Mutating a Minibinder Against PTS Sugar Transporter Subunit IIA

The target was PTS sugar transporter subunit IIA from a Deltaproteobacteria bacterium.

Target sequence: MNLEEVLLESCVISNLKASNKKDAIYEMCESLKKAGLIENVQEVVDVILEREKLGSTGIGEGIAIPHGKMKGIKNIFCVLGKSEKGIDFDSIDKKPVHIIVLLLAPEGSASMHLKMLSRISKILRDTHIRNRLLEMKDARDMYSYILEEDRKI

Starting binder sequence: SEFLERILRRIRRTFPRDEFGYRVMINIYIDLVRESGEQGFSEEEEEEIEELLEEAFEELLGDDDDD

A model of the two together, with the target as the first chain:
Amino acid sequence: MNLEEVLLESCVISNLKASNKKDAIYEMCESLKKAGLIENVQEVVDVILEREKLGSTGIGEGIAIPHGKMKGIKNIFCVLGKSEKGIDFDSIDKKPVHIIVLLLAPEGSASMHLKMLSRISKILRDTHIRNRLLEMKDARDMYSYILEEDRKI
Amino acid sequence: SEFLERILRRIRRTFPRDEFGYRVMINIYIDLVRESGEQGFSEEEEEEIEELLEEAFEELLGDDDDD
């Protein structure tokens, strides 16, 4: 499963306006609604926040991968967001998050989101890739770049 | 459960604590605990999960075989 299959260019946000975790998740879920992939933004936000309560998806190094499972969808949907100012995600290393990858997966497909979680984590583990994303100001450049890096792994 | 305890021990044995791979695998473990619920996983589900975990370990161990 390639990132190209789950990430739309319109779901890449070059600089999140949000200042906190809840608002960042909401802003990212709005991109899914605008793309016609979900209908109820708050319902999706609630699903993801319920998962956050079990343990922060802020995995450190300025990265968070908030995720949740949803009835009524057939595929994984992905949103890539960058926050230049940083967002408090209760990350394991207590540092602000600057790169957020949101995953929304179908219920009954445990395997799909696990593979994507690990794949995204492998890409973002590379400090050079993170620094390149942080330098970019255009969502289209970020989209093309992350897909290019995904193809190399 | 016995299955979930085995997975957690493997994660801790495979990755040094506070390493990036450890943090990712702990997130996966949390997801598995939630999905197992009170009933746990069937044998078939456990086999599928183990295969997925092998792929995740391979992705996250970061072999420097410059691939």

Nothing here was measured: every structure and every effect is a prediction.

Trial 1. We began with G21Y, in the binder's second helix, where the glycine had no lasting contact with the target. The predicted affinity conferred by G21Y roughly equalled that of the incumbent, our starting design. The tyrosine lay against target S121, K122 and R125, but binder L60 lost its hold on S121 and R125, so the changes may have cancelled.

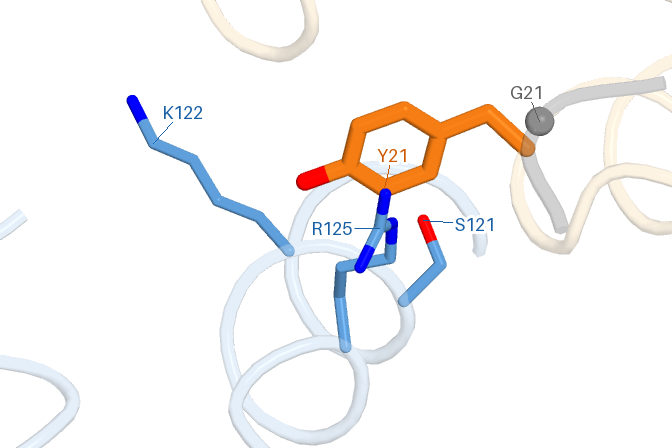
G21Y beside target S121, K122 and R125, with the old residue gray, the new one orange and the target's residues blue. The close-ups each come from a single predicted structure, whose polar contacts are dashed; the description keeps to bonds found in a majority of the models.

Trial 2. Next came E38K+E59L. Binder E38, in a loop, had no regular partner, while E59, in the third helix, leaned on target K122. This variant's predicted affinity was higher, and it became the incumbent. K38 formed a salt bridge with target E107, and L59 spread across target S118, R119 and K122. Leucine plausibly suited the hydrocarbon stems of those long basic side chains, though we cannot divide the credit between the mutations.

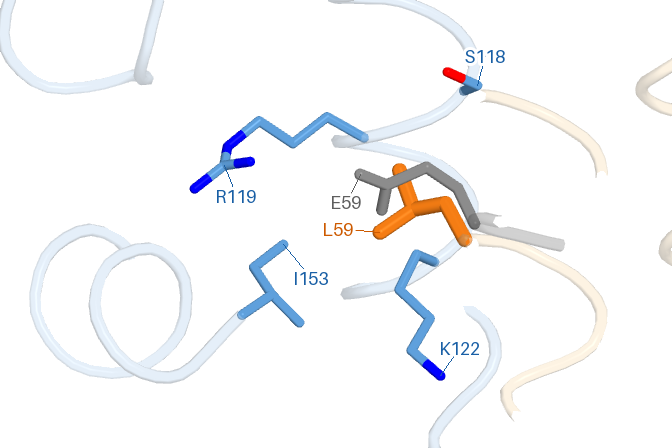
E59L with target S118, R119, K122 and I153.

Trial 3. N27E+R34Y changed the second helix, where N27 hydrogen-bonded to target R51 and the S56 backbone, and R34 rested on target L54. Introducing the pair was predicted to leave binding about the same. E27 gave up the S56 bond but made a salt bridge with R51, perhaps an even exchange, and Y34 still covered L54.

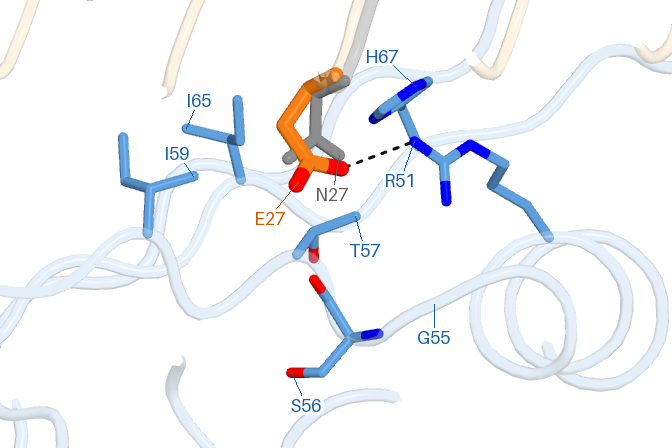
N27E with target R51, S56, T57, I59 and I65.

Trial 4. In D18R+R23T, the binder's loop aspartate had been paired with target R125, and its second-helix arginine lay along target I59 and I92. The computed affinity matched the incumbent's. Threonine reached both isoleucines, and although R18 only grazed I92, binder E19 took over the bridge to R125, which probably compensated.

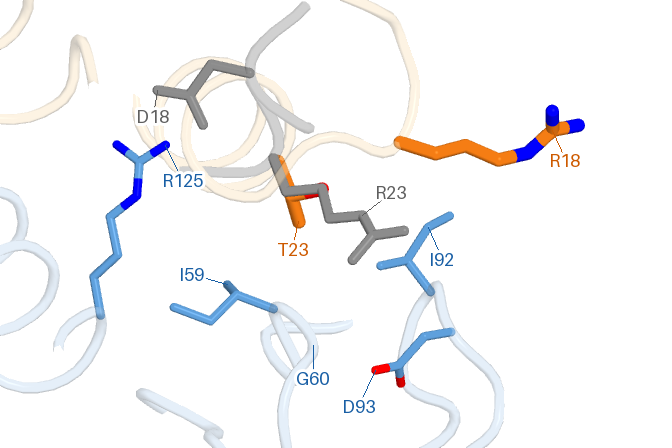
D18R+R23T near target I59, I92, D93 and R125.

Trial 5. D18N+L32K+L59Q altered that same aspartate, a second-helix leucine that brushed target A110 and L114, and the leucine spanning target S118, R119 and K122. For this variant, predicted affinity was lower than the incumbent's. N18 lost R125, while K32 hydrogen-bonded to the A110 backbone and Q59 to S118 and the R119 backbone. Polar groups pay to shed water, so these bonds may not have made up for the missing leucines.

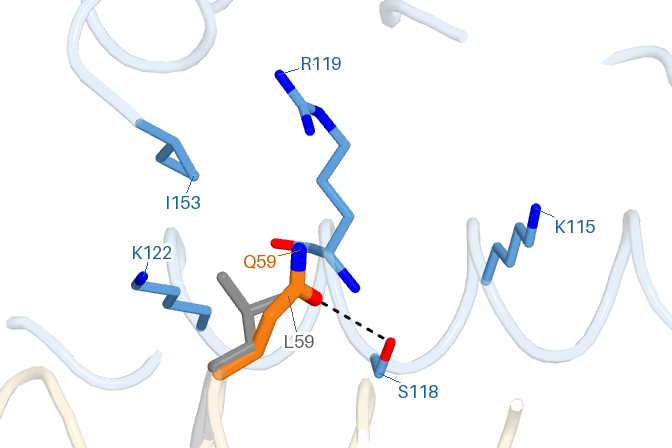
L59Q with target K115, S118, R119 and K122.

Trial 6. I28P+E35K replaced an isoleucine seated on target L114 and L117 and a glutamate bridged to target K69, both in the second helix. Introducing them was predicted to weaken binding sharply. P28 still met both leucines, but K35 found no partner, and binder N27 lost its bond to target S56. Proline probably strained the helix, and lysine would tend to repel K69; either could have done the damage.

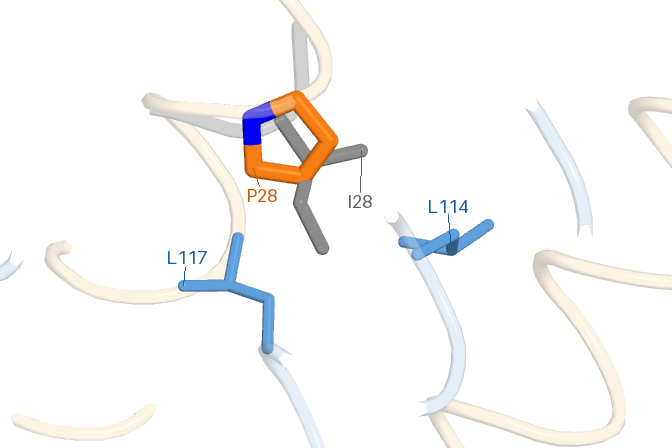
I28P with target L114 and L117.

Trial 7. F20V+I28L+I30K stayed on that helix. F20 touched target I59, I63, S121 and R125, I28 touched L114 and L117, and I30 touched R51 and L54. The predicted affinity trailed the incumbent's. L28 kept its partners, but V20 no longer reached I63 or S121, and K30 only skimmed the surface. Removing the aromatic ring was a plausible cause, though it was not tested alone.

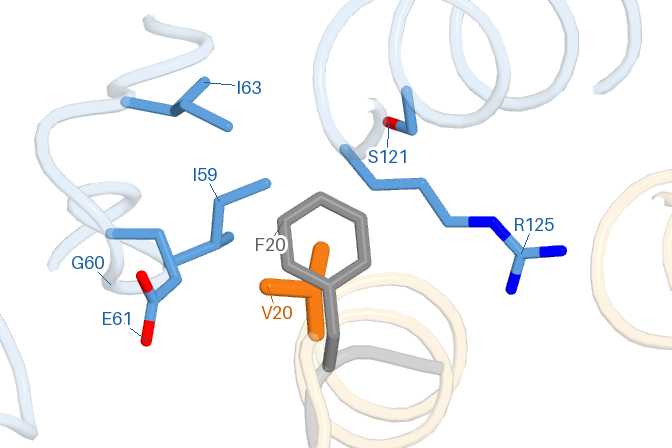
F20V with target I59, E61, I63, S121 and R125.

Trial 8. I30L, by itself, changed the side chain lying against target R51 and L54. The variant's modelled affinity was similar to the incumbent's. Leucine made only glancing contact, suggesting that a close fit here mattered little. Binder K38 also lost its bridge to target E107, at no evident cost.

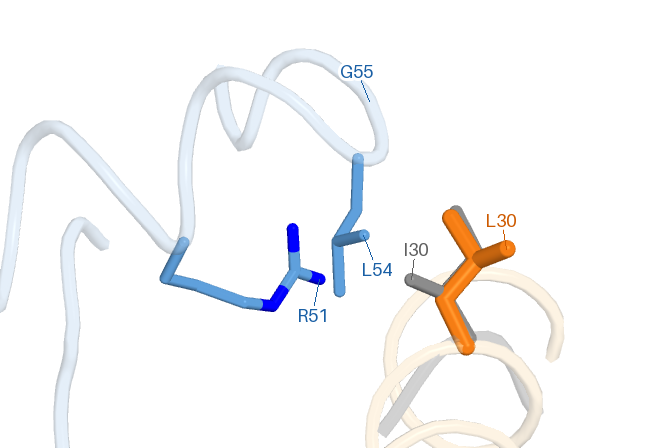
I30L with target R51, L54 and G55.

Trial 9. E35D+F41M+L52Q involved the binder's partner for target K69, a loop phenylalanine on target A110, and a third-helix leucine against target S111 and K115. Introducing all three was predicted to leave binding essentially intact. D35 kept the salt bridge, M41 left the target, and Q52 met S111 and L114. Apparently neither large hydrophobic residue was essential.

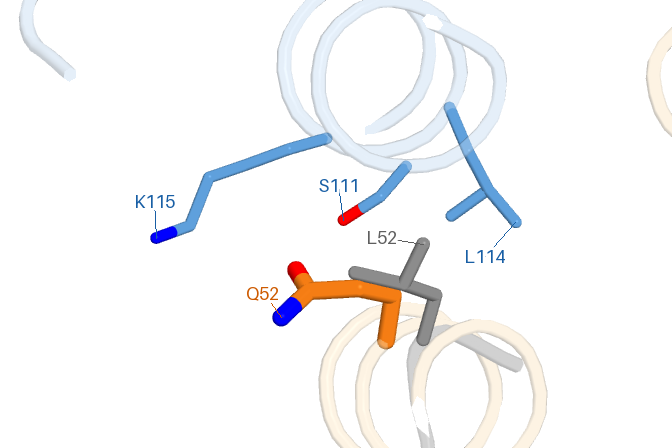
L52Q with target S111, L114 and K115.

Trial 10. L52A shortened that same leucine beside target S111 and K115. The predicted affinity conferred by L52A exceeded that of the incumbent, which it replaced. Alanine touched target L114 and K115, while binder E48 now reached target S111 and binder I49 reached A110. This gain belonged to a single mutation: a small, helix-friendly residue probably let the third helix settle closer.

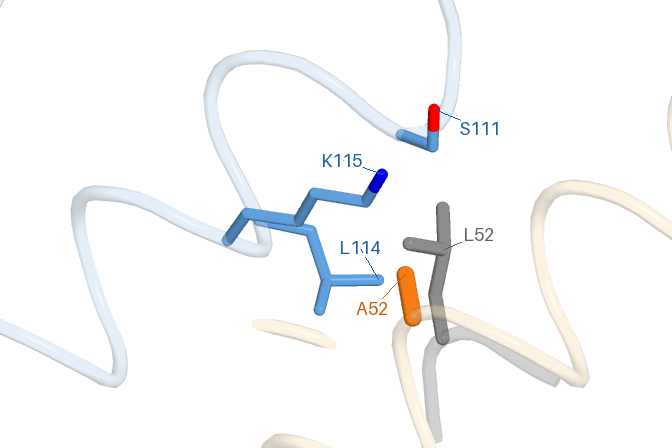
L52A with target S111, L114 and K115.

Trial 11. Then came D31S+L32F+A52E. Binder D31, in the second helix, formed a salt bridge with target R51 and hydrogen bonds with H67 and H113. L32 lightly touched target A110 and L114, and A52 sat against L114 and K115. The variant's predicted affinity was far lower than the incumbent's. S31 retained hydrogen bonds to R51 and H67 but lost the charge pairing and H113. F32 and E52 both met L114, and binder E48 came away from target S111. The missing charge, crowding around L114, or both could explain the drop.

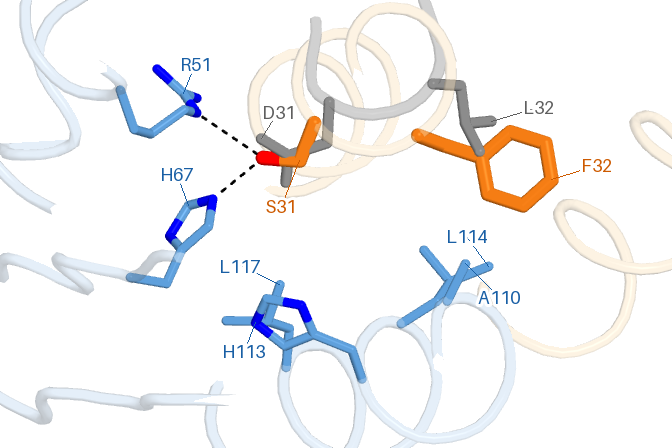
D31S+L32F with target R51, H67, A110, H113 and L114.

Trial 12. In D18G+F20Y+I49L, the loop aspartate by now had no stable partner, F20 lay among target I59, E61, I63, S121 and R125, and I49, in the third helix, touched target A110. Introducing these mutations was predicted to strengthen binding, giving us a new incumbent. G18 stayed clear of the target. Y20 kept most of the ring contacts and added a hydrogen bond to the S121 backbone, while L49 reached S111 as well as A110. Either addition might have helped, even as binder D31 let go of target H113.

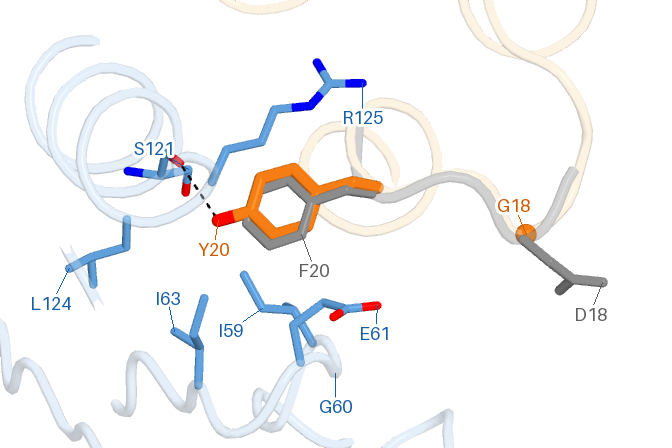
D18G+F20Y near target I59, I63, S121 and R125.

Trial 13. G21Y+E35D revisited the noncontacting glycine and the glutamate touching target K69 and A110. The expected affinity was level with the incumbent's. Y21 met target R125, but binder L60 again lost its backbone bond there. D35 gave up A110 and held the K69 bridge, suggesting that charge mattered more than length.

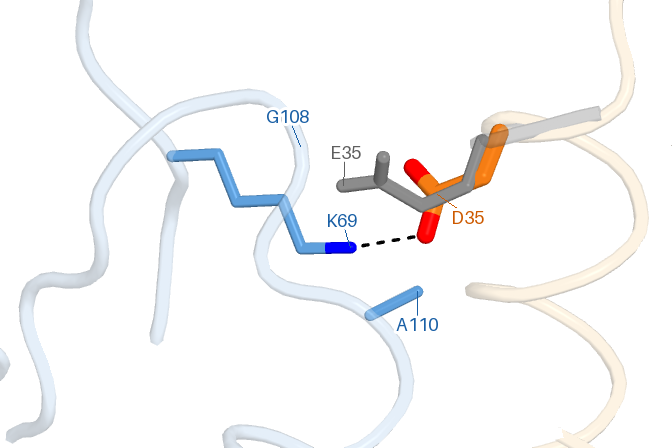
E35D with target K69, G108 and A110.

Trial 14. V33A+R34A+D64M changed a second-helix valine with no consistent target contact, the arginine on target L54, and a tail aspartate that grazed target K122. The variant was comparable to the incumbent in predicted affinity. A33 stayed clear, A34 hardly reached L54, and M64 brushed target R125, so these positions seemed peripheral.

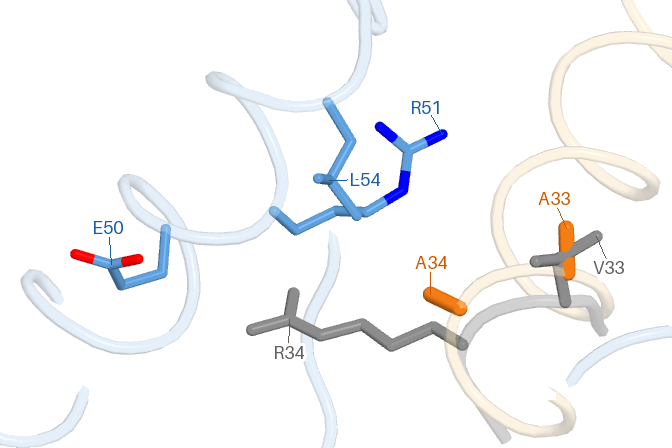
V33A+R34A near target E50, R51 and L54.

Trial 15. I30Q+D64Y replaced the isoleucine against target R51 and L54 and that same tail aspartate near K122. Introducing them was predicted to make little difference to binding. Q30 touched only lightly, while Y64 lay against target R125 and hydrogen-bonded to it. A contact from a presumably flexible tail may be worth little.

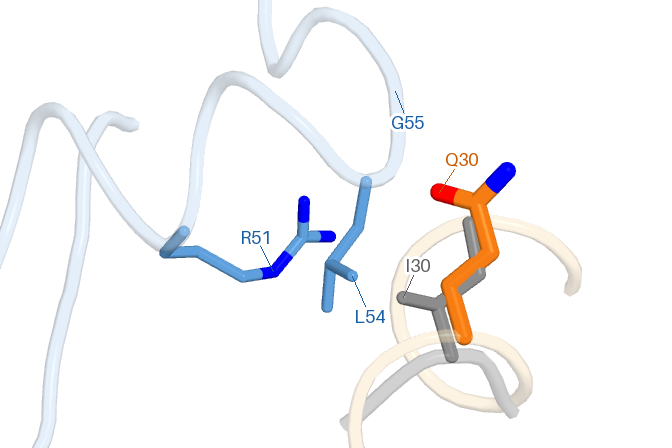
I30Q with target R51, L54 and G55.

Trial 16. D67Q changed the binder's C-terminal residue, which had no persistent target contact. The predicted affinity conferred by D67Q was about equal to the incumbent's. Glutamine merely brushed target D126, probably too loosely to matter.

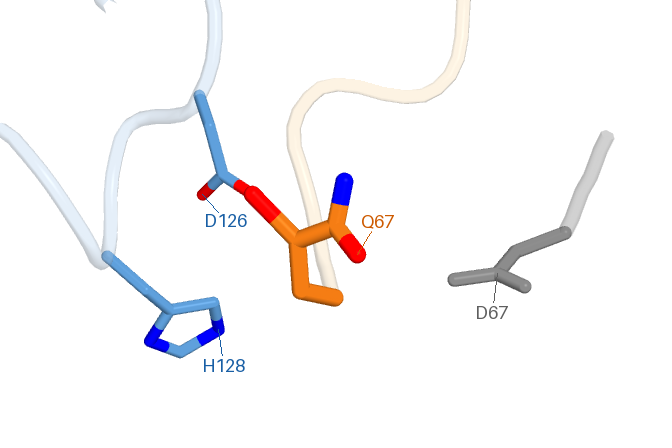
D67Q near target D126 and H128, with the old binder laid onto the new pose.

The best design overall was therefore the one from trial 12, carrying D18G+F20Y+E38K+I49L+L52A+E59L. It was predicted to bind far better than the starting design, and its interface was modelled with confidence.

Final binder sequence: SEFLERILRRIRRTFPRGEYGYRVMINIYIDLVRESGKQGFSEEEEEELEEALEEAFELLLGDDDDD

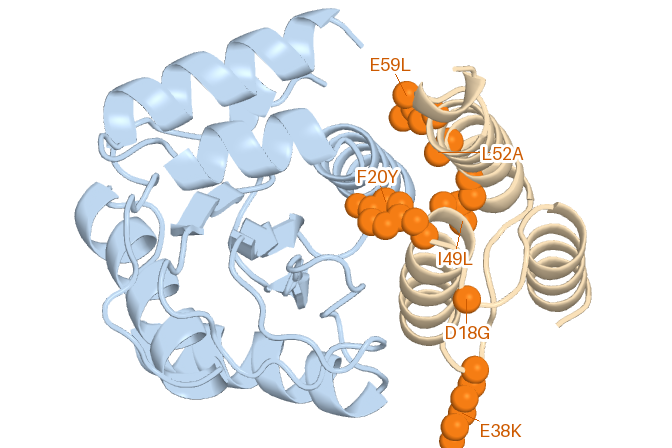
The whole final complex, with the target pale blue, the binder pale orange and side chains that differ from the start as orange spheres.

So what did this target want? Along the binder's second helix, the predictions favored an aromatic residue at 20, with tyrosine reaching the target's S121 backbone, and an aliphatic one at 28 over target L114 and L117. They favored a polar partner for target R51 at 27, aspartate at 31 facing R51 and H67, and an acid of either length at 35 facing K69. On the third helix, they favored a small residue at 52 near target L114, with leucines at 49, by A110 and S111, and at 59, by S118 and K122.

Binder positions 21, 34 and the tail tolerated change without gaining from it, as did 30 with leucine or glutamine. The predictions argued against proline at 28, lysine at 35, shrinking 20, removing the charge at 31, crowding target L114, and making 32 and 59 polar. Those warnings all came from combined mutations, and only the preference for alanine at 52 was shown in isolation.